Antibody Fv substitutions against YhfA

A lone tyrosine is the only aromatic residue at this site on the protein YhfA, a mostly helical surface where acidic side chains and lysines lie alongside aliphatic ones.

Target sequence: MQAEVKWVEGFQFLGQSESGHSIVMDGSGGKTAPSPMEMVLMAAGGCSSVDVVDGLKSAEQKVTGCVAKLTTERRESAPRIFTAINIHFDVSGEGLDPAIVAKVTEDSLKKYCSVCLMLAEGVTMTHSWSIV

Starting Fv: VH: QVKLQQSGAEFVKAGASVKLSCKTSGYNFTRLFMHWVKQSPGQGLEWIGEIEAEYGDINYNQKFKGKATLTVDKSSSTAYMHLNSLTSEDSAVYYCTSERIFINSWGQGTTVTVSS VL: DIELTQSPLSLPVSLGDQASISCTSSQSLVSDGGLNYVHWYLQKPGQSPKLLIYTATIRASGVPDRFSGSGSGTDFTLKISRVEAADLGIYFCSQDFSDPWTFGGGTKLEIK

Folding the sequences together gives this model.
Amino acid sequence: MQAEVKWVEGFQFLGQSESGHSIVMDGSGGKTAPSPMEMVLMAAGGCSSVDVVDGLKSAEQKVTGCVAKLTTERRESAPRIFTAINIHFDVSGEGLDPAIVAKVTEDSLKKYCSVCLMLAEGVTMTHSWSIV
Amino acid sequence: QVKLQQSGAEFVKAGASVKLSCKTSGYNFTRLFMHWVKQSPGQGLEWIGEIEAEYGDINYNQKFKGKATLTVDKSSSTAYMHLNSLTSEDSAVYYCTSERIFINSWGQGTTVTVSS
Amino acid sequence: DIELTQSPLSLPVSLGDQASISCTSSQSLVSDGGLNYVHWYLQKPGQSPKLLIYTATIRASGVPDRFSGSGSGTDFTLKISRVEAADLGIYFCSQDFSDPWTFGGGTKLEIK
């Protein structure tokens, strides 16, 4: 897998994926676009949510919504890397089985979410869920 | 629903090799883990290993390292298992299974019979 | 390797009876999140194994509610409330808590 990140101006950068898609990044605290650290969080939420939605559908659950809410802890000294990330899944649907939701969310972080597994090599990864 | 179709029975001499196939349909193959399981006479089940279908990453049961080689062909949605240096102890039914969270589908099994 | 011990090895029943099958693990199979990574399969004569119960308690799609799973940690039970002819065969427990995956030795459910 390859990608390109090109400096545009100031602290703005243009990312381009091999798959032909572009996204703007902002290195100055996210003033004009997501910061690189914010993009890491959104990637973890997106990757894990694919597993949750697909797993619920594979278990014949009538899912209508899935929102991943990510919160973090950071190292106290620079560079302020993430030391922990929690992913809370708000899942909505008709007649969802809590045991199935529990399994699909746990399995994602432990086996199937490549972003979360990569982060887990150095970051404490936790999750929670609610049926809303 | 994921469907698995395994290759036909194998009747081979000791010392030979065999390559078994397992074709999938009904789901995105590259999202699956493909597993192989040996069922010996007397009904014992042994996990041989797993292969991740997108990148081909393999995790073997240590007992089958050197005996079994797992591969995938993404273009045909097919998993393969190669068994080398066959002995009578390798005579068994071999199952493929597909796996992802709540997906657990088994093929019909392939009987391998090894003669001396 | 995690050893799974099933009891009984053979369980003769009459149709309509309740049946109970035990699976005991050499190690705990519960995750930090409280999930038990034990599964139950039925292999009918001449067929491949088919999943009945995920994760100790979750019935697979299409499995009747006369099948129920219970247990935690090291001791797990599969119950059939009213045995039907279609339930006859060999029952296996399995674990995917750690590699390698392992299976119990099987319990044959058969007519008296």

All structures and binding effects here are computed, not measured. Binder residues are marked HC (heavy chain) or LC (light chain), and unmarked residues belong to the target. Numbering is sequential along each chain and follows no antibody scheme.

The first mutant carries HC Phe33 to Trp, HC Ile101 to Val and LC Gly33 to His, and its predicted binding is greatly reduced from the start. Originally, HC Phe33 lies against Lys111 and Tyr112, and HC Ile101 against Val104, Asp107 and Tyr112. The mutant cannot be placed reliably, so the cause is unclear, and the starting design remains the current lead.

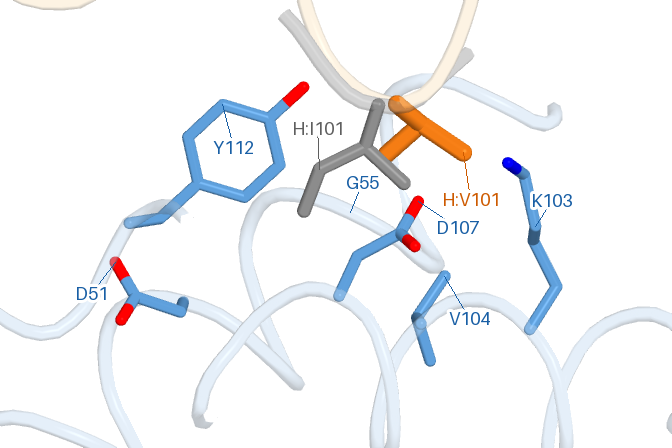
HC Ile101 to Val, with the old side chain gray, the new one orange and target residues, including Val104, Asp107 and Tyr112, blue. In every panel, a dashed line is a polar contact in that particular model; the text goes by what most predictions agree on, which may be fewer bonds.

Against the current lead, HC Tyr27 to Gln, HC Phe33 to Pro and LC Thr55 to Asn compute as about level. HC Gln27 drops the hydrogen bond to Asp54, the proline only grazes Tyr112, and HC Glu50 and HC Glu99 lose their salt bridges to Lys111. A new hydrogen bond from LC Asn55 to Lys103 and wider CDR-H3 packing may compensate. The substitutions are not kept.

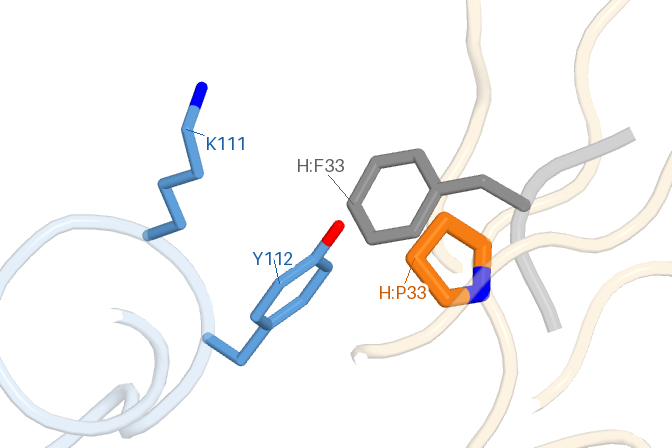
HC Phe33 to Pro beside Lys111 and Tyr112.

With HC Arg100 to Gly, HC Phe102 to Met and LC Val30 to Leu, the interaction is expected to be essentially unaffected. Glycine gives up the arginine's salt bridge to Asp51, while methionine keeps the ring's contacts with Ala59, Ile100 and Lys103 and adds Gly55, Ser58 and Val104. The flexible nonpolar chain may offset the lost charge pair. The current lead stands.

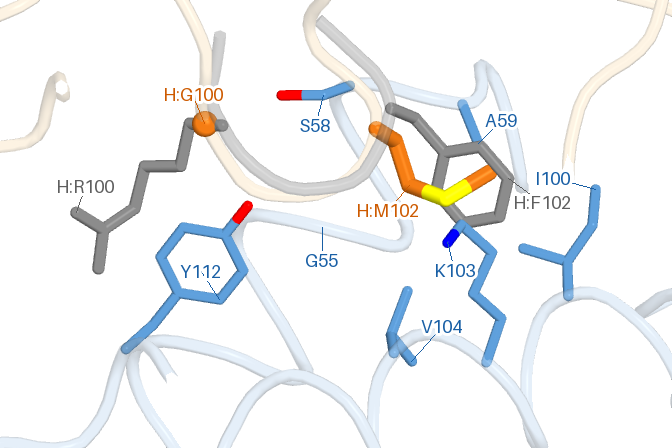
HC Phe102 to Met and HC Arg100 to Gly, with Ala59, Ile100, Lys103 and Tyr112.

If the binder takes on HC Phe33 to Tyr, HC Glu54 to Gly and HC Tyr55 to Asp, its modelled engagement is enhanced. HC Tyr33 rests on Lys111 and Tyr112 as phenylalanine did, and neither CDR-H2 position makes lasting contact before or after. HC Glu99 gains packing against Tyr112 and HC Phe102 against Ser58, though HC Ile101 loses its backbone hydrogen bond to Tyr112. No single substitution can be credited, and this mutant becomes the current lead.

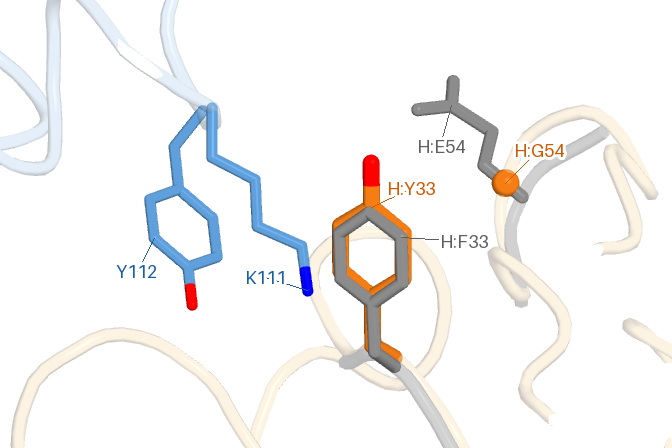
HC Phe33 to Tyr and HC Glu54 to Gly, with Lys111 and Tyr112.

HC Ile103 to Leu, LC Gly33 to Met and LC Thr55 to Ile give what is predicted to be a much worse binder. LC Met33 reaches Glu106 and His127, and LC Ile55 adds Ala99, but HC Tyr33 and HC Glu99 let go of Lys111. The light chain's gains may come at the expense of how the heavy chain sits.

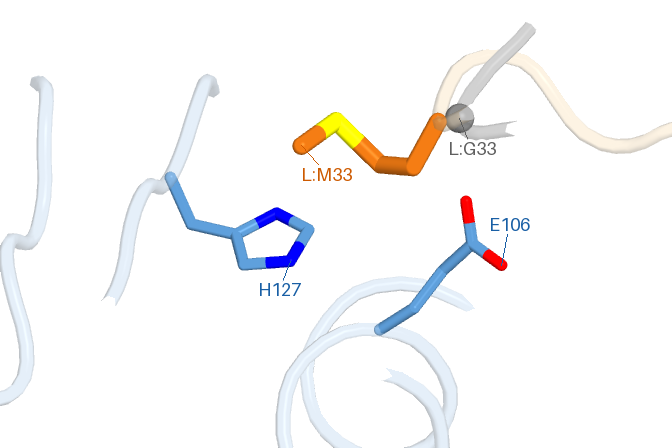
LC Gly33 to Met beside Glu106 and His127.

Predicted binding after HC Glu52 to Asn, LC Val38 to Leu and LC Thr57 to Ile is about unchanged. None of these positions holds the target in the current lead, and afterwards LC Ile57 merely brushes Ala99. HC Ile101 regains its backbone hydrogen bond to Tyr112 without evident benefit, and nothing is carried forward.

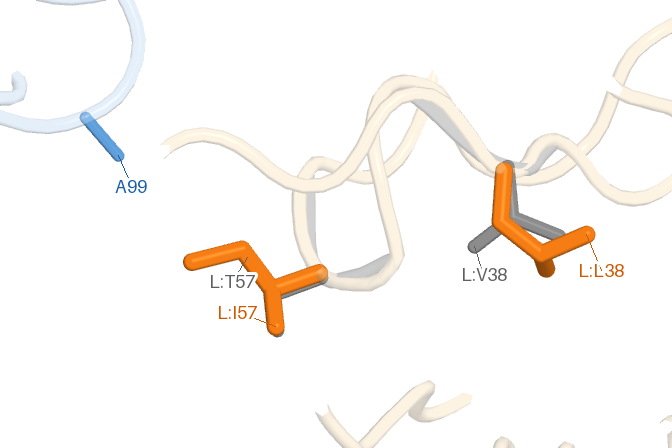
LC Thr57 to Ile and LC Val38 to Leu, with Ala99.

For HC Tyr27 to Asn, HC Tyr33 to Ile and HC Glu99 to Phe, the computed effect on binding is strongly negative. In the current lead, HC Tyr27 hydrogen-bonds to Asp54, while HC Tyr33 and HC Glu99 both engage Lys111 and Tyr112. Phenylalanine can supply neither the glutamate's salt bridge nor its hydrogen bond, which may contribute, but no dependable structure emerges to check this.

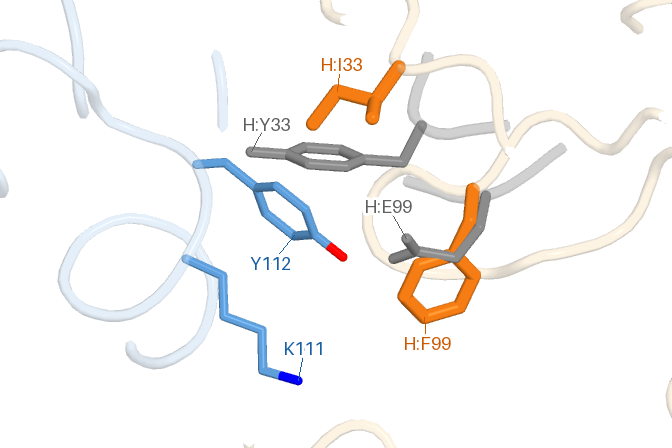
HC Tyr33 to Ile and HC Glu99 to Phe, with Lys111 and Tyr112.

Under HC Arg31 to Lys, LC Ser31 to Lys and LC Tyr37 to Lys, the modelled interaction is heavily disfavoured. HC Lys31 does not reproduce the arginine's salt bridges to Asp51 and Asp54. LC Lys37 pairs with Asp107, but the serine and tyrosine hydrogen bonds to Glu106 disappear. These acidic residues seem to need well-placed donors more than positive charge alone.

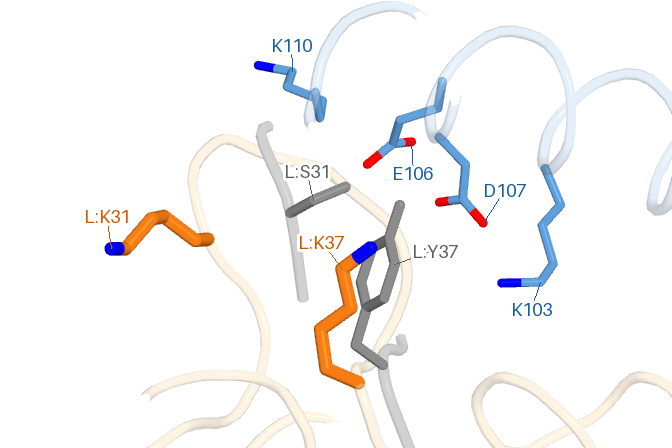
LC Tyr37 to Lys and LC Ser31 to Lys, with Lys103, Glu106, Asp107 and Lys110.

When the binder adopts HC Phe102 to Trp, LC Leu35 to Phe and LC Tyr37 to Asp, engagement is expected to be severely impaired. The new rings keep most of the old packing. LC Asp37, however, pairs with Lys103 in place of the tyrosine's hydrogen bonds to Glu106 and Asp107, whose charges plausibly repel it. LC Ser31 also loses its bond to Glu106, and HC Tyr33 and HC Glu50 release Lys111.

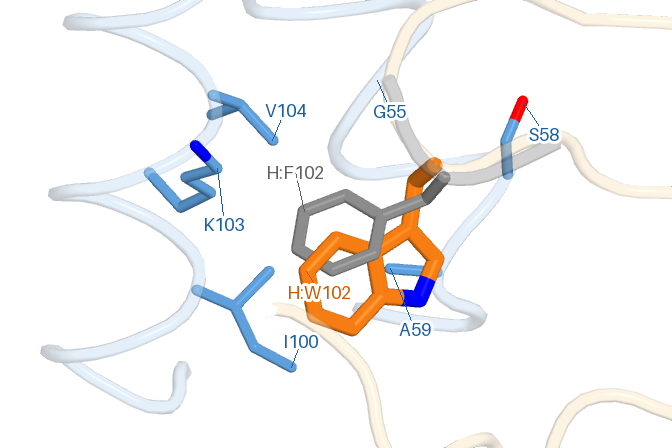
HC Phe102 to Trp among Ser58, Ala59, Ile100 and Lys103.

HC Arg100 to Met, HC Ile101 to Asp and HC Phe102 to Glu make a far poorer binder in the prediction. In the current lead this stretch pairs with Asp51 and covers Ala59, Ile100, Val104 and Tyr112. The mutant has no convincing placement, perhaps because burying carboxylates on a nonpolar patch bordered by acids is costly.

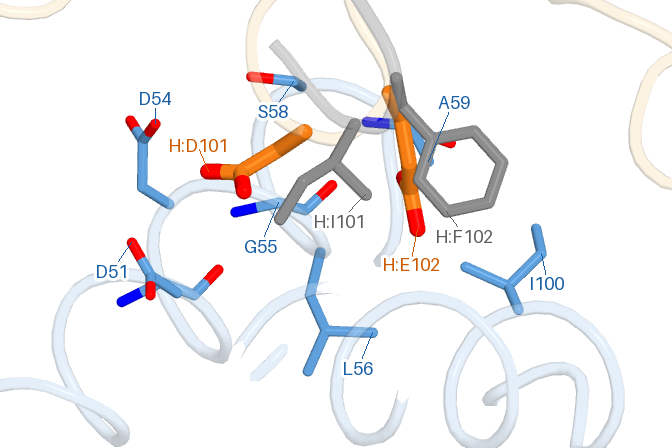
HC Ile101 to Asp and HC Phe102 to Glu, overlaid on the earlier design's pose, with Asp51, Asp54, Ala59 and Ile100.

After HC Glu50 to His, LC Ser31 to Arg and LC Tyr54 to Ala, predicted binding is reduced. Histidine loses the salt bridge to Lys111, arginine fails to keep the hydrogen bond to Glu106, and alanine hardly reaches Lys103, where the framework tyrosine rested. Any of these losses could contribute.

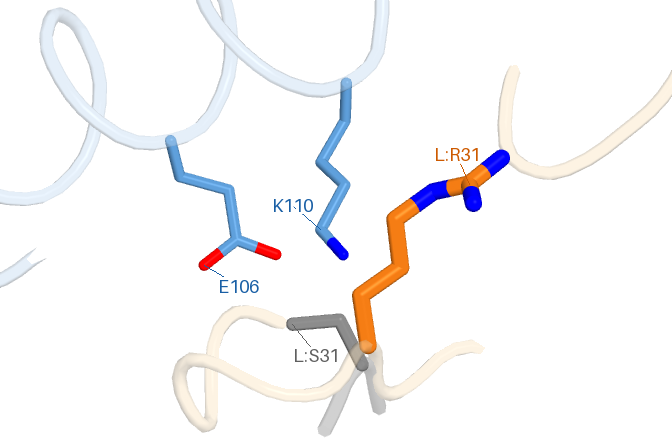
LC Ser31 to Arg beside Glu106 and Lys110.

Compared with the current lead, HC Tyr33 to Ser, LC Ser31 to Leu and LC Thr55 to Val compute as sharply negative for binding. Valine still touches Lys103, but HC Ser33 loses the ring's packing and leucine has no hydroxyl to offer Glu106. The salt bridges to Lys111 and the bond from LC Tyr37 to Glu106 also go, suggesting that both chains loosen together.

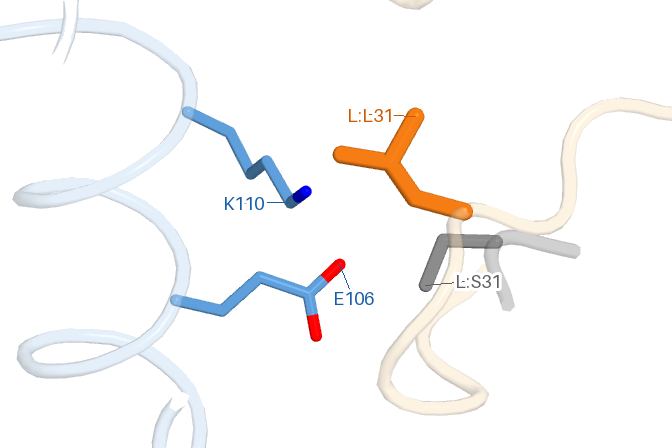
LC Ser31 to Leu beside Glu106 and Lys110.

With HC Tyr27 to Asn, LC Leu35 to Tyr and LC Thr55 to Trp, the interaction is predicted to be strongly disfavoured. HC Tyr27 had bonded to Asp54, and both light-chain residues had fitted against Lys103. Larger rings might crowd that helix, although the mutant's placement is too uncertain to tell.

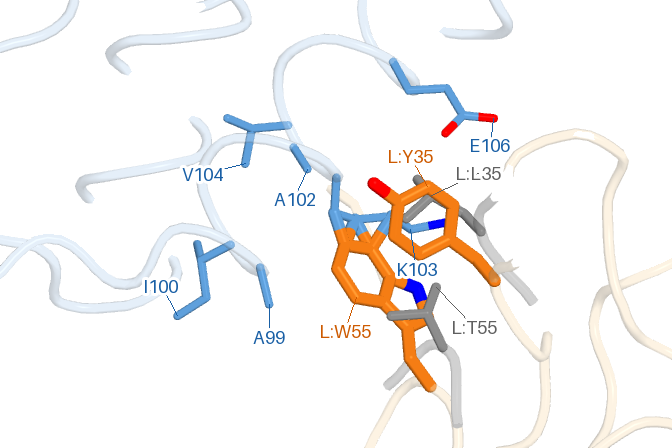
LC Leu35 to Tyr and LC Thr55 to Trp, with Ala99, Ala102, Lys103 and Glu106.

If the binder takes on HC Glu99 to Pro, HC Ile101 to Thr and LC Leu35 to Gln, its computed engagement is greatly impaired. The substitutions remove a charge partner of Lys111 and put polar groups where nonpolar ones met Val104 and Ala102. Proline may also reshape CDR-H3, but there is no trustworthy model of the new contacts.

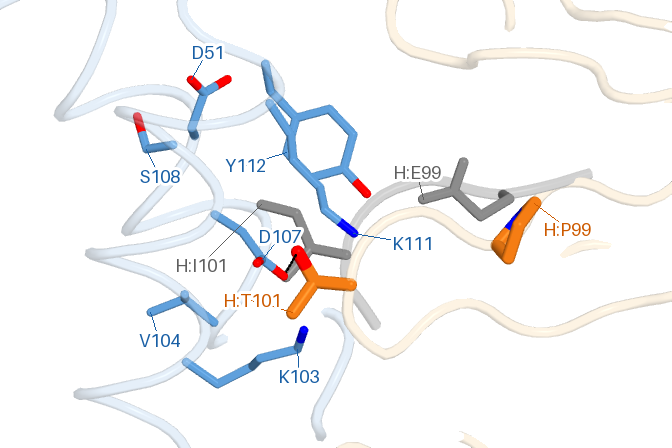
HC Ile101 to Thr and HC Glu99 to Pro, with Val104, Asp107, Lys111 and Tyr112.

HC Asn28 to Asp, HC Glu52 to Asn and LC Val30 to Glu yield a better predicted binder, which becomes the current lead. None of these positions touches the target consistently before or after, and the only gain is HC Ile101 settling against Gly55. The contacts do little to explain the improvement.

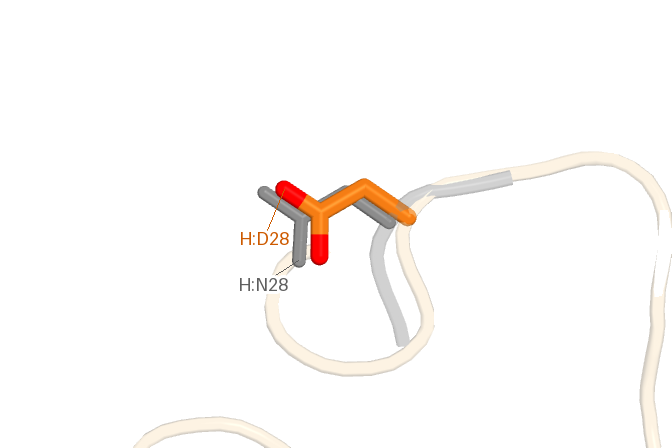
HC Asn28 to Asp, with no target residue near enough to draw.

That mutant is the best overall, with predicted binding far better than the start and an interface modelled with moderate confidence. It carries HC Asp28, HC Tyr33, HC Asn52, HC Gly54, HC Asp55 and LC Glu30.

Final Fv: VH: QVKLQQSGAEFVKAGASVKLSCKTSGYDFTRLYMHWVKQSPGQGLEWIGEINAGDGDINYNQKFKGKATLTVDKSSSTAYMHLNSLTSEDSAVYYCTSERIFINSWGQGTTVTVSS VL: DIELTQSPLSLPVSLGDQASISCTSSQSLESDGGLNYVHWYLQKPGQSPKLLIYTATIRASGVPDRFSGSGSGTDFTLKISRVEAADLGIYFCSQDFSDPWTFGGGTKLEIK

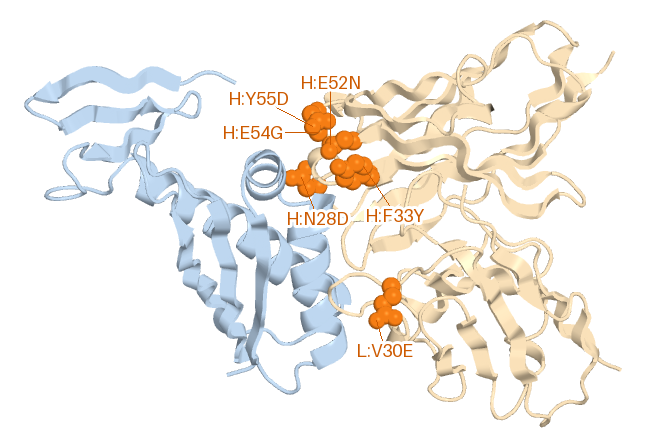
The final complex, with the target pale blue, the binder pale orange and side chains that differ from the start as orange spheres.

The predictions favour a nonpolar centre, with HC Ile101 and HC Phe102 covering Ala59, Ile100, Val104 and Tyr112, and with LC Leu35, LC Tyr54, LC Thr55 and LC Ile58 around Lys103. Nearby, they favour hydroxyl donors at LC Ser31 and LC Tyr37 for Glu106, and HC Arg31 for Asp51 and Asp54. The best design also meets Lys111 with an aromatic ring at HC Tyr33 and carboxylates at HC Glu50 and HC Glu99. Those contacts, like the ones from HC Tyr27 and HC Arg100, can apparently sometimes be traded for contacts elsewhere.

Because substitutions come in groups, advice on any one position is an inference. The predictions argue against acidic or polar residues in the nonpolar centre, lysines in place of the existing donors, and changes that break the hydroxyl bonds to Glu106. Both predicted improvements preserve the chemistry of the contacting residues and mostly alter loop positions outside direct contact.